Editing a nanobody against a KTSC domain protein

The target, a KTSC domain-containing protein from Alkalicoccus: MEWTNLHSGKFQRIGYDAEIKQLHVKLHDGRYIIFYEVRESDYVGMFSSSNMNDYFDTNIRGRFPEEEVYSRSSENEA

The starting binder, a nanobody: QVQLVETGGGLVQAGGSLRLSCVASGGSFDIYIMGWFRQAPGKERDFVAGIVILSGSTYYQDSVKGRFTISRDNAKNTVYLQMNSLKPEDTAVYYCKAEARSRRNSGEFEFVWGRGTLVTVSS

In silico complex, binder last:
Amino acid sequence: MEWTNLHSGKFQRIGYDAEIKQLHVKLHDGRYIIFYEVRESDYVGMFSSSNMNDYFDTNIRGRFPEEEVYSRSSENEA
Amino acid sequence: QVQLVETGGGLVQAGGSLRLSCVASGGSFDIYIMGWFRQAPGKERDFVAGIVILSGSTYYQDSVKGRFTISRDNAKNTVYLQMNSLKPEDTAVYYCKAEARSRRNSGEFEFVWGRGTLVTVSS
């Protein structure tokens, strides 16, 4: 079995949905952030950049509407 | 799980051409983006070309536009990199990269790399 390095710097995982133009980012520090109105061409930079952290900080963060998602404990707690 | 295997590397004279292939296998996945990166000795791995599977959109580093062409055969889960007008500065190990999506979790994916294939362009 051949293993490929999945290190992405600060990213634990990322997800993108072109139909609704949402980028979902889960960071290693536990934060979960949704970015809205992200076009496919904006997202492709995450794949193509030599430094995904720098690309994200420069081209995504602060340039699209964003919402930090917290735990869903309110569904199960008073 | 997803495995990428590159072929087609070798030694070629400046001005020549090579065609690289990358085959994705390993069962339970969907591929969203595939592309090529290259790494010369002592340098960082740099993007060369990419293709988005759903839209068919292609993307190229400026230094290879007009010389390199990425294409995909959807039936074979294969991408190709046609490299024309090769220059000594194109000498590098070329890596295939894929963004694979898990079939079990919507929106969840991982990046997968191949082992690389060496391209040497002599003057």

Numbering runs sequentially along each chain, with no antibody scheme. The site combines the target's helical residues E40, Y43, V44, F47 and S48 with its N-terminal loop and the strand bearing R13 and Y16. The binder's CDR1, CDR2 and framework meet the helical part, while CDR3 spans all three regions. Every structure and every effect on binding here is computed, with nothing measured. Each design is compared with the parent sequence, the best one so far.

1. If we change S to T at position 57 in CDR2, with F to P at 109 and V to I at 112 in CDR3, does binding suffer? Prediction: yes, it does. In the parent sequence, binder S57 hydrogen-bonds to target E40, F109 rests against target I14 and G15, and V112 has no stable partner. The variant has no reliable placement on the target. Proline removes both a ring and a backbone NH, a plausible cost, but the edits cannot be judged separately.

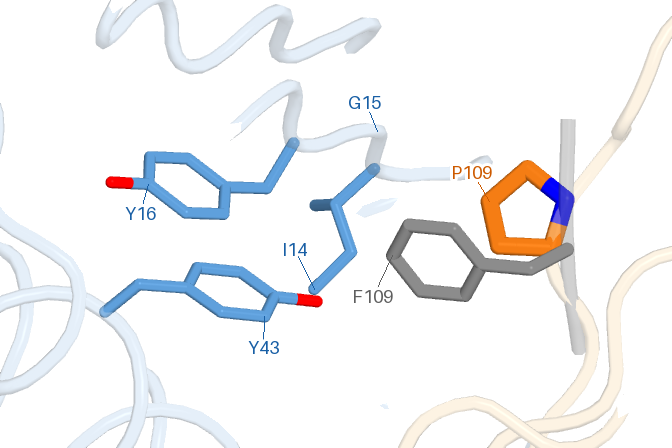
F to P at position 109, overlaid on the parent pose, with the old side chain gray, the new one orange and target I14, G15, Y16 and Y43 blue. Dashes in these pictures mark polar contacts in a single prediction; the discussion ignores those that don't recur across predictions.

2. How should we rate K to Y at position 97 in CDR3? Prediction: very harmful, most likely. Binder K97 lies along target F47 and hydrogen-bonds to its backbone. With tyrosine, the complex cannot be modelled with confidence. Lysine offers a flexible, greasy stem with a donor at its tip, and a rigid ring probably cannot do both jobs in that space.

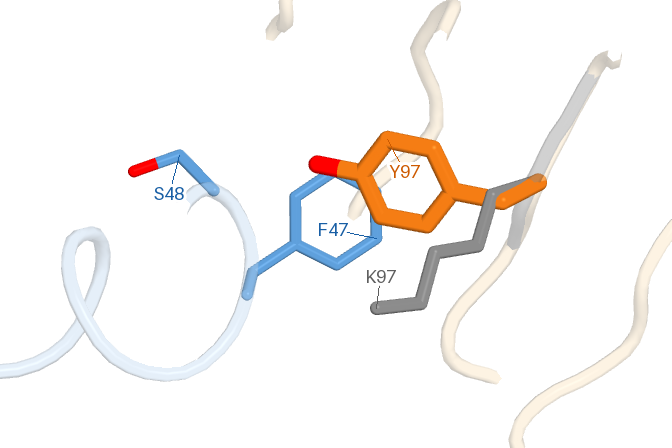
K to Y at position 97, overlaid on the parent pose beside target F47 and S48.

3. After Y to L at position 32 and G to A at 35 in CDR1, plus E to N at 110 and V to A at 112 in CDR3, is binding more or less avid? Prediction: less avid, it seems. Binder Y32 sits against target Y16 and Y43, whereas G35 only grazes target F47, E110 grazes target L6, and V112 holds nothing. No dependable pose emerges. Lost aromatic packing is one candidate explanation among several.

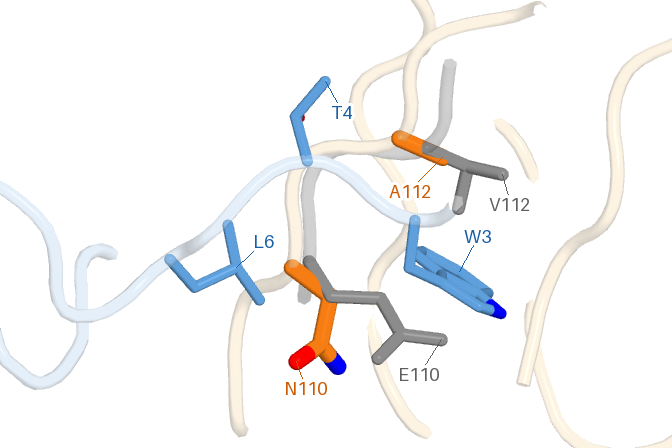
E to N at position 110 and V to A at 112, with target W3, T4 and L6.

4. What verdict does F to Y at position 109 in CDR3 earn? Prediction: highly favourable; binding goes up sharply. The pose shifts. Where binder F109 lay on target I14 and G15, Y109 packs against target E2 and T4 and forms backbone-to-backbone hydrogen bonds with W3 and N5. Binder E99 gains packing and a hydrogen bond with target T4, and R101 gains a salt bridge to target E2, though Y32 leaves target Y16. Since the new bonds at 109 use its backbone, the added hydroxyl probably acts indirectly, favouring an arrangement in which CDR3 pairs with the target's N-terminal loop. This becomes the parent sequence.

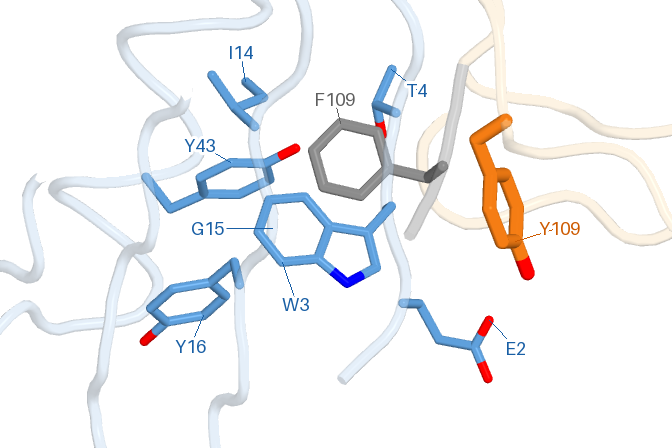
F to Y at position 109, with target E2, W3, T4, I14 and G15.

5. With V to G at position 52 and Y to R at 59 in CDR2, and R to N at 101 and E to V at 108 in CDR3, is the binder stronger or weaker? Prediction: much weaker. In the parent sequence, binder V52 packs on target E40, while Y59 hydrogen-bonds to it and covers S41 and V44. Binder R101 and E108 form salt bridges with target E2 and R13 respectively. The variant finds no trustworthy pose, perhaps because both sides of the interface are disturbed together.

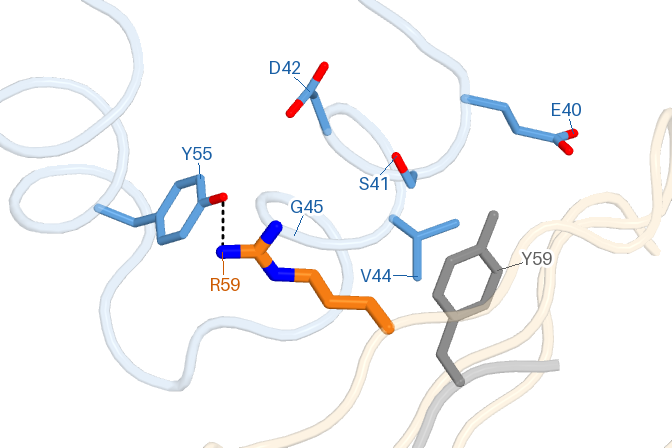
Y to R at position 59, with target E40, S41 and V44.

6. Would binding suffer from S to A at position 57, K to L at 97 and R to K at 101? Prediction: yes, severely. The variant's placement is uncertain. Alanine lacks the hydroxyl that binder S57 offers target E40, and leucine lacks the amine that K97 offers the backbone of target F47. Lysine at 101 keeps the charge facing target E2, so the missing donors are likelier suspects, though neither is isolated.

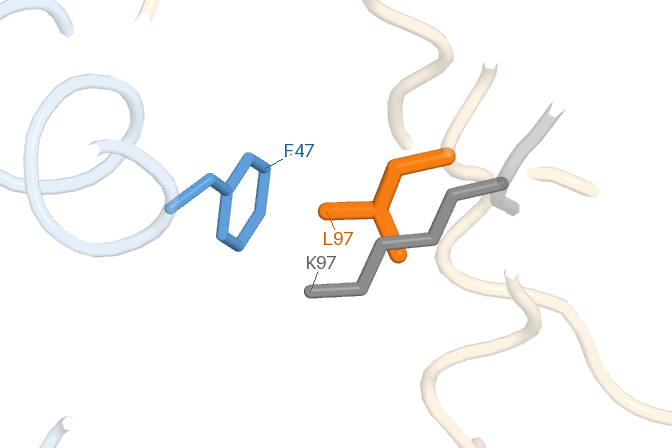
K to L at position 97, beside target F47.

7. How do we rate M to W at position 34 in CDR1, together with S to R at 57, Y to T at 59 and F to R at 111 in CDR3? Prediction: very harmful, most likely. Binder M34 only brushes target F47, but S57 and Y59 bond to target E40, and F111 nestles among target T4, L6, F47 and M52. No convincing complex results. A charge in that largely nonpolar patch could be costly, as could any of the accompanying edits.

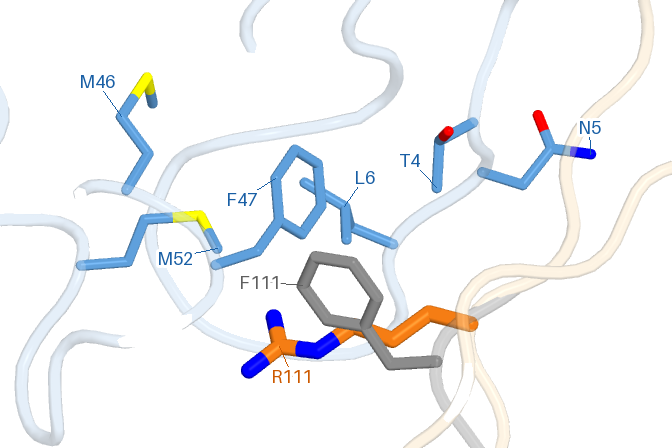
F to R at position 111, with target T4, L6, F47 and M52.

8. After Y to I at position 32, V to K at 52 and E to Y at 108, does the binder hold more or less avidly? Prediction: far less avidly, it seems. In the parent sequence, binder Y32 packs on target Y43 and V52 on target E40, while E108 lies against target W3 and N5 and pairs with R13. Lysine near an acid and tyrosine near a tryptophan sound reasonable, yet the combination has no settled pose, and we cannot tell which edit is responsible.

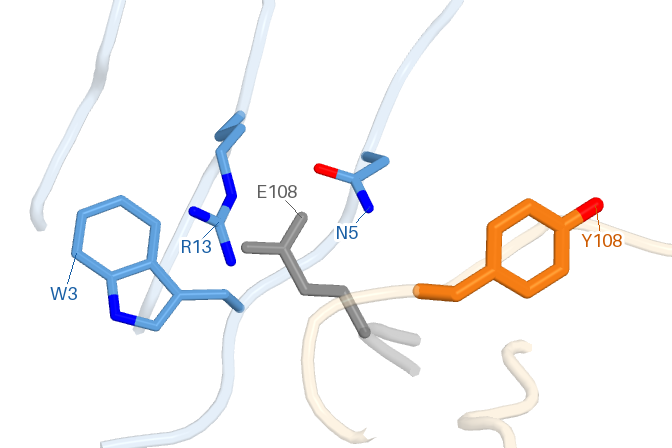
E to Y at position 108, with target W3, N5 and R13.

9. What is the verdict on I to S at position 53 in CDR2? Prediction: neutral; binding is about flat. Neither side chain keeps a lasting contact with the target, which probably explains the tolerance. Binder Y109 picks up packing on target W3, with no evident benefit. The parent sequence stays.

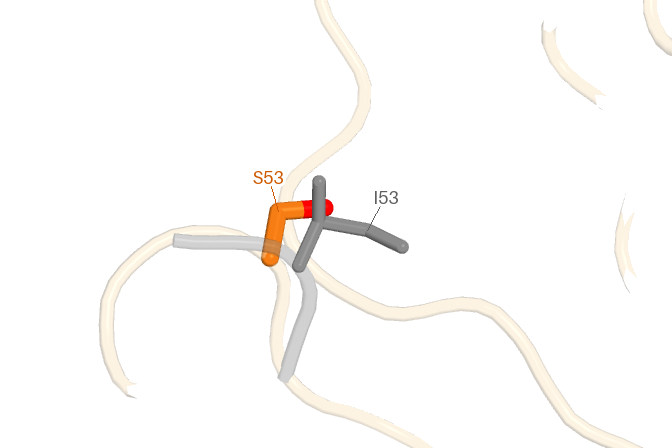
I to S at position 53, with no target residue near enough to draw.

10. Is a design with S to L at position 57, A to W at 98 in CDR3 and F to L at 111 stronger or weaker than the parent sequence? Prediction: much weaker. Its docking is unresolved. Leucine cannot reproduce the hydrogen bond from binder S57 to target E40, and at 111 it offers less surface to the patch around target L6 and M52. Tryptophan adds bulk where binder A98 just skims target F47. Any of these might matter.

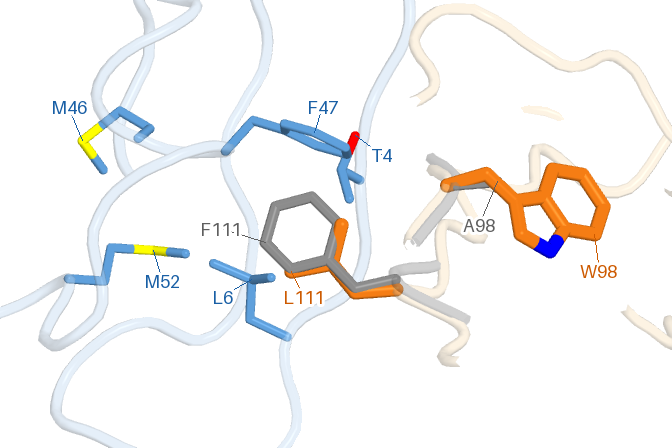
F to L at position 111 and A to W at 98, overlaid on the parent pose with target T4, L6, F47 and M52.

11. If we make only A to W at position 98, does binding suffer? Prediction: no, it holds about steady. Like alanine, tryptophan scarcely meets target F47, and a hydrogen bond appears elsewhere, from binder E44 to target S50. The previous loss therefore probably involves position 57, position 111 or their interplay with this edit. The parent sequence is unchanged.

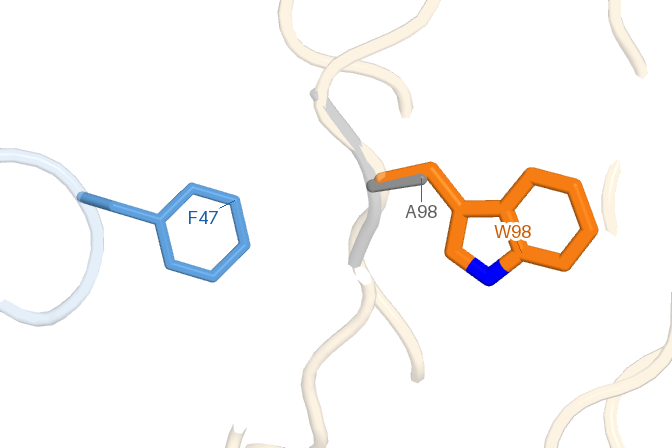
A to W at position 98, beside target F47.

12. How should we rate I to S at position 53 and L to S at 54 in CDR2, with E to L at 108? Prediction: beneficial, most likely. Positions 53 and 54 have no steady partner before or after. Binder L108 gives up the salt bridge to target R13 but packs against W3, N5 and R13, and binder E44 bonds to target S50. Leucine may suit the tryptophan ring and the arginine's hydrocarbon stem. The edit at 53 was neutral alone, but those at 54 and 108 remain unseparated. All three enter the parent sequence.

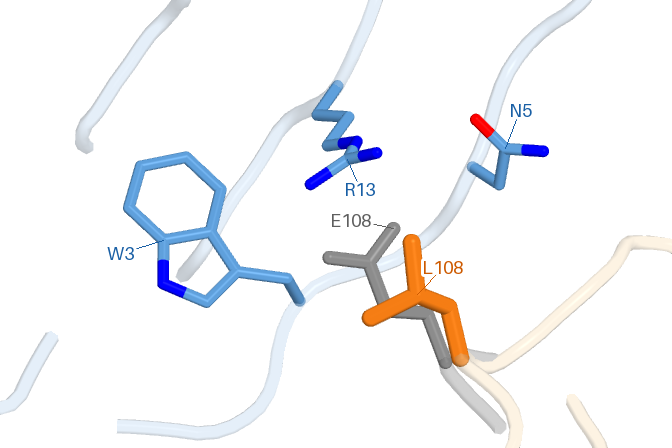
E to L at position 108, with target W3, N5 and R13.

13. After S to E at position 28 and F to I at 29 in CDR1, with N to R at 105 and G to P at 107 in CDR3, is binding more or less avid? Prediction: more avid, it seems. None of the old residues holds the target, and of the new ones only P107 grazes it, at E2 and W3. Binder Y32 regains target Y16, while the bond from binder E44 to target S50 disappears. These contacts do not clearly explain the gain, although proline might stiffen CDR3 helpfully. All four edits are carried forward.

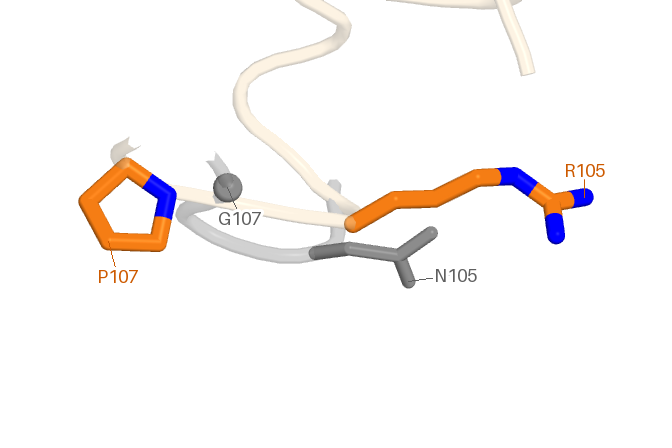
G to P at position 107 and N to R at 105, with no target residue near enough to draw.

14. What verdict goes to I to W at position 33 in CDR1, combined with V to W at 52, K to L at 97 and Y to L at 109? Prediction: highly unfavourable; binding falls steeply. No credible pose remains. Tryptophans may crowd the places where binder I33 meets target Y43 and F47 and V52 meets target E40. The leucines remove the donor to target F47 and the ring against target E2 and T4, so the blame cannot be assigned.

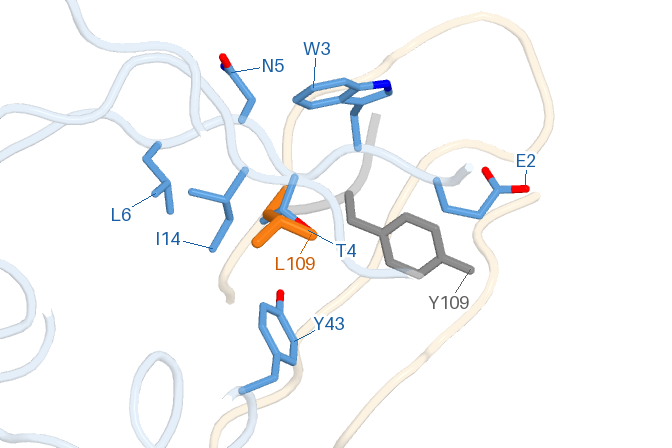
Y to L at position 109, overlaid on the parent pose with target E2, W3, T4 and N5.

15. With I to T at position 33, Y to F at 59 and R to L at 101, is the binder stronger or weaker? Prediction: much weaker. The model cannot place it securely. Threonine offers less nonpolar surface to target Y43 and F47, phenylalanine lacks the hydroxyl for target E40, and leucine cannot form a salt bridge with target E2. The losses may add up.

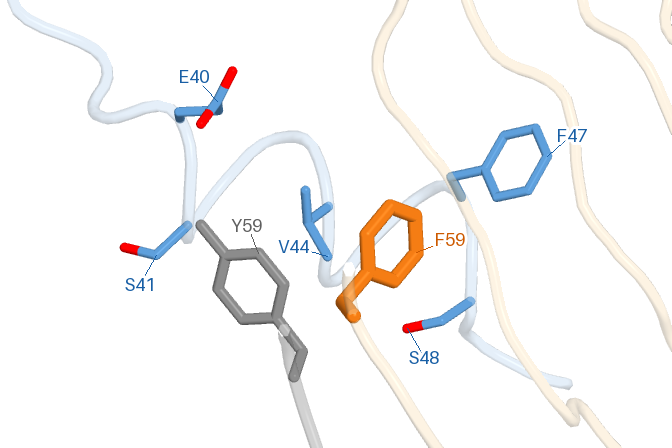
Y to F at position 59, with target E40, S41 and V44.

16. Would binding suffer from F to D at position 111? Prediction: yes, greatly. Binder F111 packs against target T4, L6, F47 and M52, whereas aspartate only brushes T4, L6 and M52. Binder Y32 loses target Y16 and E99 loses its packing on target Y43, although Y109 gains target W3. A short, charged side chain probably leaves this greasy patch unfilled and is costly to strip of water.

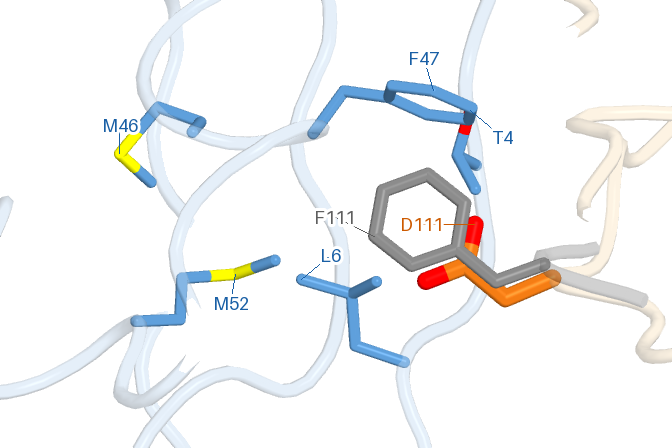
F to D at position 111, with target T4, L6, F47 and M52.

The best overall is design 13, which carries the edits of designs 4 and 12 and is predicted to bind far better than the start: QVQLVETGGGLVQAGGSLRLSCVASGGEIDIYIMGWFRQAPGKERDFVAGIVSSSGSTYYQDSVKGRFTISRDNAKNTVYLQMNSLKPEDTAVYYCKAEARSRRRSPLYEFVWGRGTLVTVSS

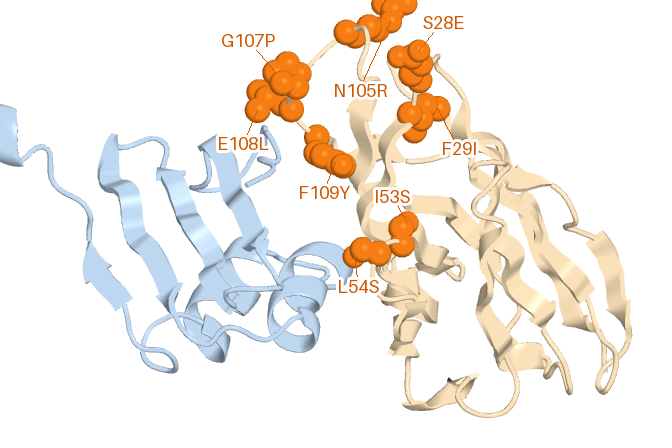
The final complex, with the target pale blue, the binder pale orange and side chains that differ from the start as orange spheres.

So what does this target want? The predictions favour a CDR3 that runs along its N-terminal loop, with binder Y109 pairing backbones with target W3 and N5. They also favour the large nonpolar F111 against target L6, F47 and M52, and the slender donor K97 at the backbone of target F47. Single edits support these choices.

Other preferences are less certain, resting on modelled contacts and combined edits. Binder S55, S57 and Y59 supply hydroxyls to target E40, with V52 packed alongside. Binder Y32, I33 and F37 cover the aromatic surface formed by target Y16, Y43 and F47. In CDR3, R101 complements the charge of target E2, E99 hydrogen-bonds to target T4 and Y43, and E110 to target N5 and H7. Leucine serves at 108 without a salt bridge.

The predictions argue against aspartate at 111, tyrosine at 97 and replacing several bonding residues at once. Positions 53 and 98 tolerate the edits tried alone, but offer no computed gain by themselves.